# Interface replacements in an antibody Fv against a LuxR-type protein

The target is a bacterial HTH luxR-type domain-containing protein.

Target sequence: MKRKRSKRKVVREDRPKLLSRRESQVVELMGKGLSRAEISDRLGVSRKCVSVFIERARAKFHLKTALQLRHLAFRLEENRKMFLQ

Starting Fv, numbered sequentially along each chain: VH: EVQLQESGPSLVKPSQTLSLTCSVTGDSVSKTLWSWIRKFPGNKLEYMGYIDSKGNTYYHPSLKSRISITRDTSKNQHYLQLSSVTTEDTATYYCANKGLLYWGEGTLVTVSA VL: DIVLTQSPATLSVTPGDSVSLSCRASQSIYLFLHWYQQKSHESPRLLIKYISESVSGIPSRFSGSGSGTDFTLSINSVETEDFGMYFCQQTYQPPLTFGGGTKLEIK

This is the structural model for those sequences.
């Protein structure tokens, strides 16, 4: 009887998901001031993949430009000093 | 596990300096960021400032001319000094760790002639 | 300064009710919104960080949602130990600010 699967409805979870692991890694490095090429080297992924992760992150925050995402990334890095670990 | 405890006078006269100590157990003052927050009568909270692991400070702009946050890593303590107090500084003062995850018990400081 | 407006100021409920507490920001603060609980004669404690991120040791009945300027703390099936003050806080832009609080009290 422990197999009662009381799942939350997807409709209640219809809010956008937060960043994926890779998207979070890319945004963190953006906040530290790394270029796409430097991020590519640091994570061991192609620059094309980095651009895809940036585009996905920008879309999840409903931002119109990569510059807006970079500004948000800087604020996230400042908050990481306060709230992580 | 991490515990913080504020200590200092409960009554301070106007124009004096309010000095409080936060004693920390279960974590090292040198490892992370430490904050001071106060709660005014009427349940208004104000984030006063912090000192980070490198000794850098941030202060609320309205307090910047009067506030000092310091630490003594050998005693595992950090400190708040607020100069030139007025009755408007009457509040419960809390120290807290990074992320405001652990807070001290709070100490009420009354500024009164 | 970014102003956080919490509503209602007081919410009277019976244990077992599910409730929602509102926090609205005077400008977009993106995801930089955190929730705290303070019971009578206790220190505040962190409930939720970054809108909806869980905090170790906090009961799962507490959850957060929202975006931009409108944020909600939800308590699913209020328990007797949940009565007290609830504050939101923004860390997007200095000075870091708290909302005025919502008092959750027994009906």
């Amino acid at each position: 009887m422990k197999r009662k699967r009381s799942k939350r409805k997807v409709v209640r979870e219809d809010r956008p998901k937060l960043l994926s692991r890779r998207e979070s890694q890319v945004v963190e490095l953006m906040g530290k001031g790394l270029s796409r090429a430097e991020i590519s080297d640091r994570l061991g992924v192609s620059r094309k993949c980095v651009s895809v992760f940036i585009e996905r992150a920008r879309a999840k925050f409903h931002l119109k430009t990569a510059l807006q995402l970079r500004h948000l990334a800087f604020r996230l890095e400042e908050n990481r000093k306060m709230f992580l670990q | 596990e991490v515990q913080l405890q504020e200590s200092g006078p409960s009554l301070v006269k106007p124009s004096q300096t309010l000095s409080l100590t936060c004693s920390v157990t279960g974590d090292s003052v040198s490892k992370t960021l430490w904050s001071w927050i106060r709660k005014f009568p009427g349940n208004k909270l104000e984030y006063m400032g912090y000192i980070d692991s490198k000794g850098n400070t941030y202060y609320h702009p309205s307090l910047k001319s009067r506030i000092s946050i310091t630490r003594d890593t050998s005693k595992n303590q950090h400190y708040l000094q607020l100069s030139s107090v007025t009755t408007e500084d009457t509040a419960t003062y809390y120290c807290a760790n990074k992320g405001l995850l652990y807070w001290g018990e709070g100490t009420l400081v009354t500024v009164s002639a | 300064d970014i102003v956080l407006t919490q509503s209602p100021a007081t919410l009277s409920v019976t244990p077992g009710d599910s409730v929602s507490l509102s926090c609205r920001a005077s400008q977009s603060i993106y995801l930089f919104l955190h929730w705290y609980q303070q019971k009578s004669h206790e220190s505040p404690r962190l409930l939720i960080k970054y809108i909806s991120e869980s905090v170790s040791g906090i009961p799962s009945r507490f959850s957060g949602s929202g975006s931009g300027t409108d944020f909600t703390l939800s308590i699913n099936s209020v328990e007797t130990e949940d009565f007290g003050m609830y504050f939101c806080q923004q860390t997007y832009q200095p000075p870091l600010t708290f909302g005025g609080g919502t008092k959750l009290e027994i009906k």

All structures and binding changes described here are computed predictions, not laboratory measurements.

## CDR-L1 and CDR-L3 at the target helix

Trial 1 applies light-chain F32Y + T91F to the starting design, which is the first reference. F32 lies against the target's helical residues L72, R75, L76 and N79, while T91 hydrogen-bonds to target N79 through both side chain and backbone and touches target F83. The modelled interface deteriorates sharply. No reliable binding arrangement emerges. Both side chains grow and may crowd the helix, but this trial cannot separate their effects.

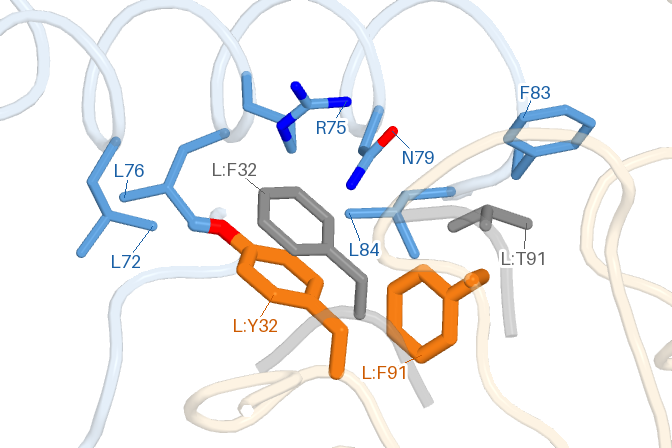
Light-chain F32Y + T91F beside target L72, R75, L76, N79 and F83, with old side chains gray, new ones orange and target residues blue. In every panel, a dashed line is a polar contact in that particular model; a bond that most other predictions lack is treated as absent in the text.

Trial 2 tests light-chain T91V, at the threonine that bonds to target N79 and rests on F83. Predicted affinity is lower, and the variant cannot be placed with confidence. Valine has nearly the shape of threonine but no hydroxyl, so losing the side-chain hydrogen bond to N79 is the likely cost.

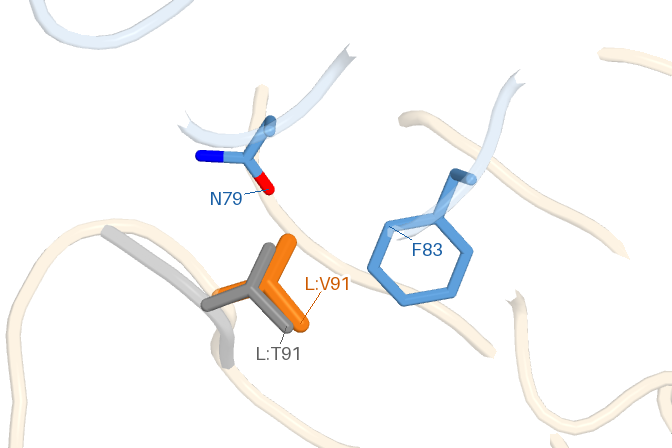
Light-chain T91V laid onto the reference pose, near target N79 and F83.

Trial 3 makes light-chain L31G in CDR-L1, where the leucine meets target F61 and L76. The variant underperforms in silico and has no dependable pose. Glycine probably leaves this hydrophobic patch uncovered and may also loosen the loop.

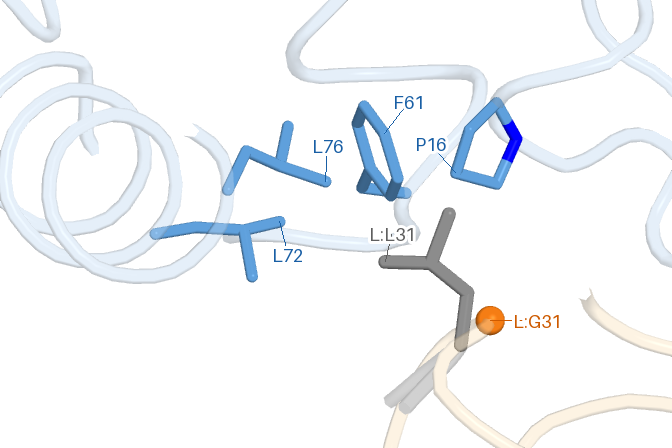
Light-chain L31G with target P16, F61, L72 and L76.

## The heavy-chain loops and the flanks of the light-chain site

Trial 4 introduces heavy-chain G99E in CDR-H3, where glycine only grazes target M82 and F83. The predicted effect is strongly negative, and the binding geometry becomes uncertain. A long, charged side chain may have neither room nor a polar partner beside these hydrophobic residues.

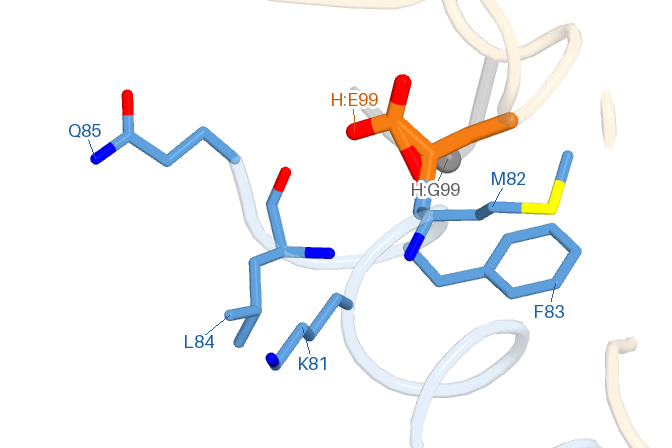
Heavy-chain G99E alongside target K81 through Q85.

Trial 5 combines light-chain Y30S + Y92R. Y30 touches target L72, and Y92 leans on target R75 while hydrogen-bonding to it through the backbone. The modelled interface deteriorates, leaving no trustworthy pose. Serine would offer L72 less hydrophobic surface and arginine could repel R75, so either or both may be responsible.

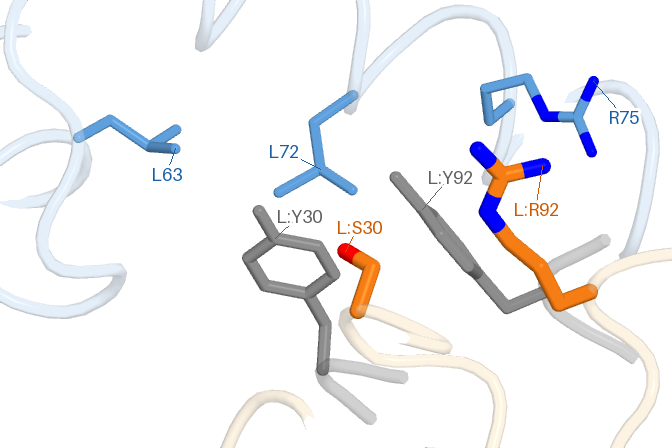
Light-chain Y30S + Y92R near target L63, L72 and R75.

Trial 6 pairs heavy-chain L33W + G99V. L33, in CDR-H1, brushes target K81 and M82, and G99 has its faint contact with M82 and F83. Predicted affinity is lower than that of the reference. The complex is too uncertain for new contacts to be read. Added bulk may obstruct the end of the target helix, though neither replacement is tested alone.

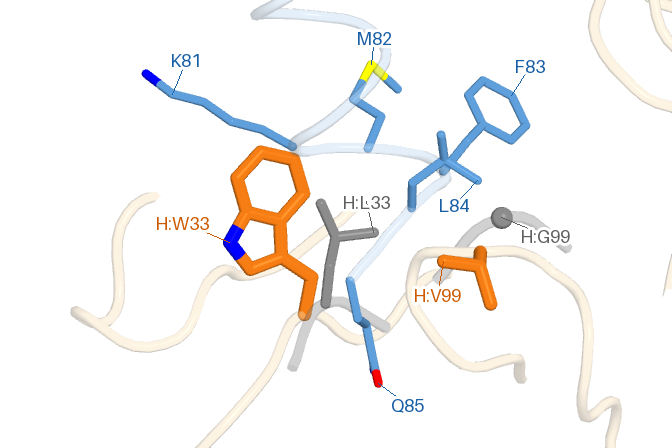
Heavy-chain L33W + G99V facing target K81 through Q85.

Trial 7 is light-chain Q93S, at a CDR-L3 position that just reaches target R75. The modelled interface is essentially unchanged. Serine keeps the same marginal contact, suggesting that the glutamine contributes little. The reference keeps Q93.

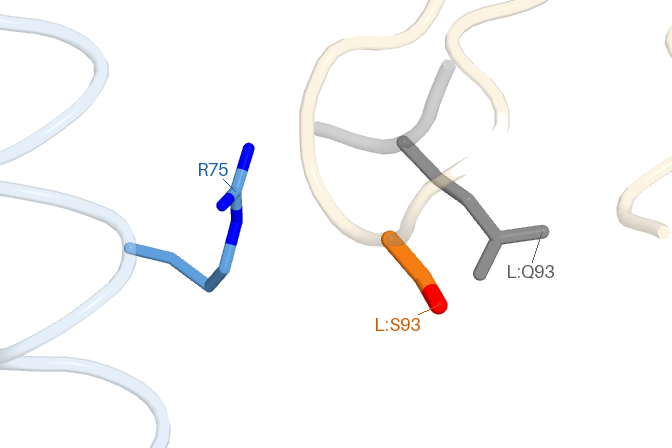
Light-chain Q93S next to target R75.

## The CDR-L1 phenylalanine

Trial 8 takes light-chain F32Y by itself, altering the ring that sits among target L72, R75, L76 and N79. The variant underperforms in silico by a wide margin and lacks a credible pose. One added hydroxyl is enough, perhaps because the site is snug and cannot satisfy a buried polar group. This replacement could account for trial 1, leaving the effect of T91F unknown.

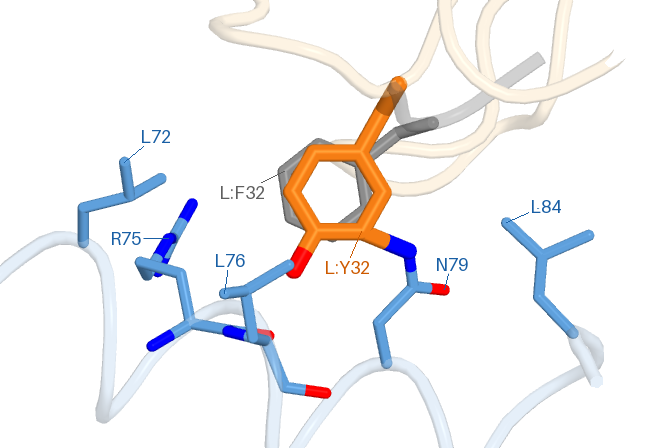
Light-chain F32Y with target L72, R75, L76, N79 and L84.

Trial 9 replaces the same helix-facing ring through light-chain F32K. Predicted affinity is much lower, again without a settled pose. Lysine lacks the flat nonpolar face of phenylalanine and would bring a positive charge beside the target's leucines and R75, a plausible mismatch in both shape and chemistry.

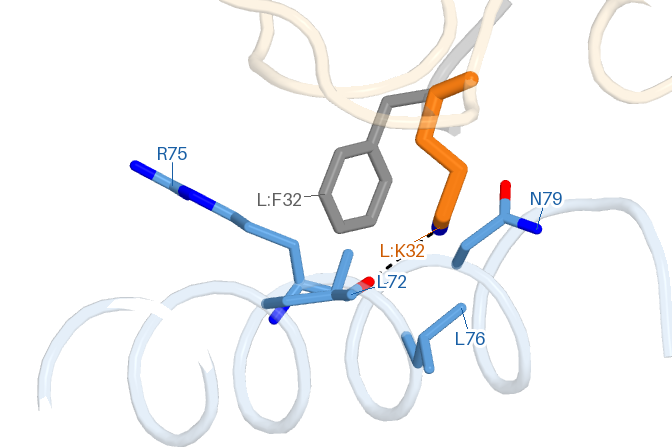
Light-chain F32K among target L72, R75, L76 and N79.

## CDR-H3, CDR-L3 and CDR-H1

Trial 10 tries heavy-chain G99S at the glycine bordering target M82 and F83. The predicted effect is neutral. S99 forms a backbone-to-backbone hydrogen bond with M82 and contacts F83, and light-chain Y92 reaches target H71, but heavy-chain K98 loses touch with F83. These changes may cancel. A small neutral residue seems to fit where glutamate does not, and the starting design remains the reference.

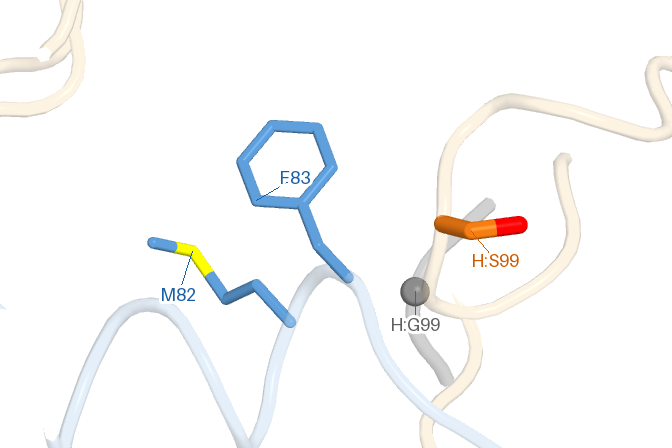
Heavy-chain G99S beside target M82 and F83.

Trial 11 joins heavy-chain K98R + light-chain Y92D. K98 runs along target K81 through Q85 and hydrogen-bonds to the K81 backbone, while Y92 has its side-chain contact and backbone bond with target R75. The modelled interface improves, and this variant becomes the reference.

The pose shifts. R98 retains the K81 bond and the contacts with K81 and M82, while D92 forms a salt bridge with R75 in place of the tyrosine's interactions. Light-chain Y50 now meets target L76 and R80 and bonds to the R80 backbone. Pairing an acid with R75 is a plausible source of the gain, consistent with trial 5, but K98R and the shift could matter as much.

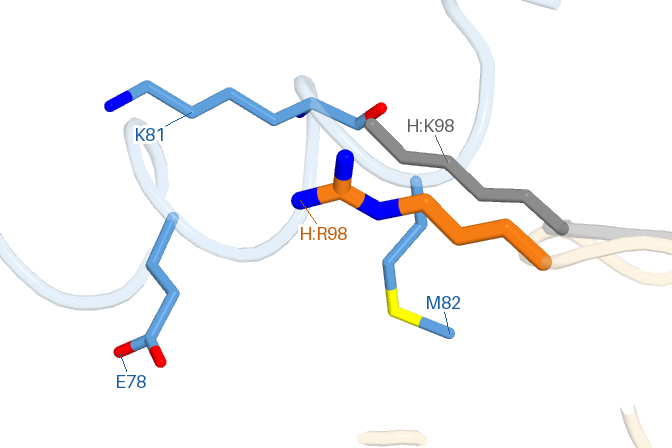
Heavy-chain K98R near target E78, K81 and M82, with the old binder laid onto the new pose.

Trial 12 adds heavy-chain W34S in CDR-H1, where the tryptophan has no persistent contact with the target. The variant outperforms the reference in silico and is carried forward. Serine makes no steady contact either. However, heavy-chain L33 now touches target F83, and light-chain L46 and K49 touch target L84, while heavy-chain R98 loses its K81 bond and M82 contact. The effect appears indirect, perhaps through resettling of the nearby loops. This position usually faces the antibody core, so the replacement could carry a cost in folding stability.

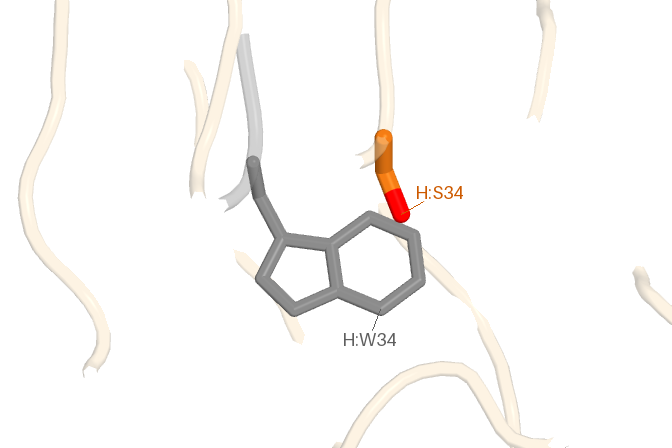
Heavy-chain W34S, with no target residue near enough to be drawn.

## CDR-L1 and CDR-L2

Trial 13 makes light-chain F32A in the updated reference, where the ring still contacts target L72, R75, L76 and N79. The modelled interface deteriorates severely. Alanine holds no steady contact, light-chain Y50 loses target L76, and light-chain D92 loses a backbone bond to R75 that is present in this reference. Taken with tyrosine and lysine, the result suggests that the site needs the size, shape and nonpolar character of phenylalanine together.

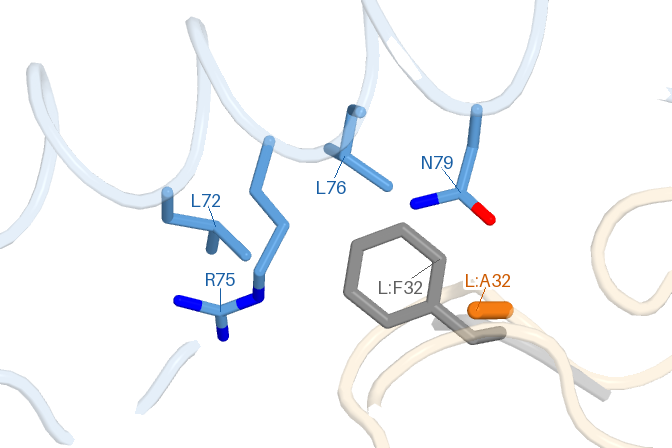
Light-chain F32A opposite target L72, R75, L76 and N79.

Trial 14 tests light-chain S52D in CDR-L2, where serine touches K17 in a target loop. Predicted affinity is higher, making this the new reference. D52 keeps the K17 contact and adds a hydrogen bond to the backbone of target L18, and light-chain S67 also comes against L18. The carboxylate probably helps secure this loop. The basic surroundings may suit it too, although no salt bridge with K17 appears.

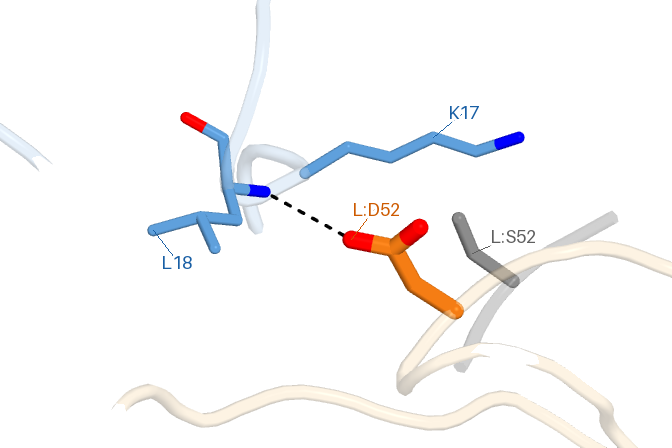
Light-chain S52D with target K17 and L18.

Trial 15 introduces light-chain Y30R, at a tyrosine that now covers target F61 as well as L72. The predicted effect is large and negative. The pose moves, and R30 retains only L72. Light-chain L31 trades target F61 for R15, light-chain H34 trades target L84 for F83, and light-chain L46 loses L84 as heavy-chain R98 reaches it. The aromatic ring likely helps seat CDR-L1 on the hydrophobic patch, a reading that also fits the serine in trial 5.

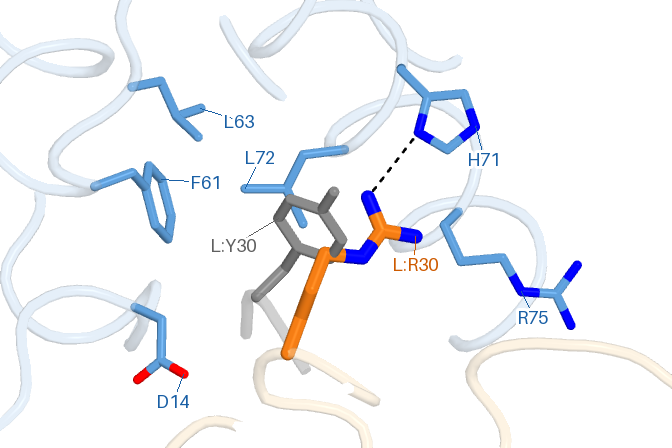
Light-chain Y30R near target F61, L63, H71, L72 and R75.

## The whole interface

The best design is the reference from trial 14, carrying heavy-chain W34S + K98R and light-chain S52D + Y92D. It far outperforms the starting design in silico, and its interface is predicted with confidence.

Final sequence: VH: EVQLQESGPSLVKPSQTLSLTCSVTGDSVSKTLSSWIRKFPGNKLEYMGYIDSKGNTYYHPSLKSRISITRDTSKNQHYLQLSSVTTEDTATYYCANRGLLYWGEGTLVTVSA VL: DIVLTQSPATLSVTPGDSVSLSCRASQSIYLFLHWYQQKSHESPRLLIKYIDESVSGIPSRFSGSGSGTDFTLSINSVETEDFGMYFCQQTDQPPLTFGGGTKLEIK

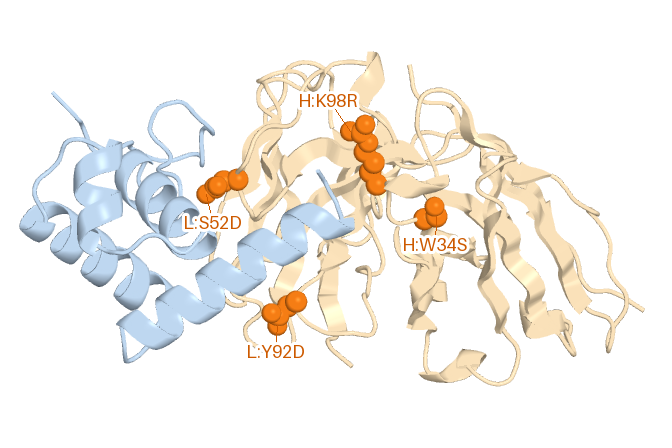
The final complex, with the target pale blue, the binder pale orange and side chains that differ from the start as orange spheres.

The predictions favor hydrophobic cover for target F61, L72 and L76, supplied by an aromatic ring at light-chain 30, leucine at 31 and, above all, phenylalanine at 32. Beside this patch, they favor the small hydroxyl-bearing side chain of light-chain T91 for target N79, which light-chain Y50 also hydrogen-bonds.

The target's basic edges are matched by acids. Light-chain D52 bonds to the L18 backbone beside K17, D92 pairs with R75, and E53 pairs with R80, although D92 is never tested alone and E53 is never varied. Target M82, F83 and L84 are held largely by nonpolar contacts, including those of heavy-chain L33 and L101 and light-chain L46 and L96. Heavy-chain R98 and L100 add hydrogen bonds to the backbone of target Q85 and F83, respectively.

The predictions argue against shrinking the CDR-L1 hydrophobic residues, putting positive charge at light-chain 30 or 32, adding even a hydroxyl to F32, or removing the one on T91. At heavy-chain 99, they favor a small, uncharged residue such as glycine or serine.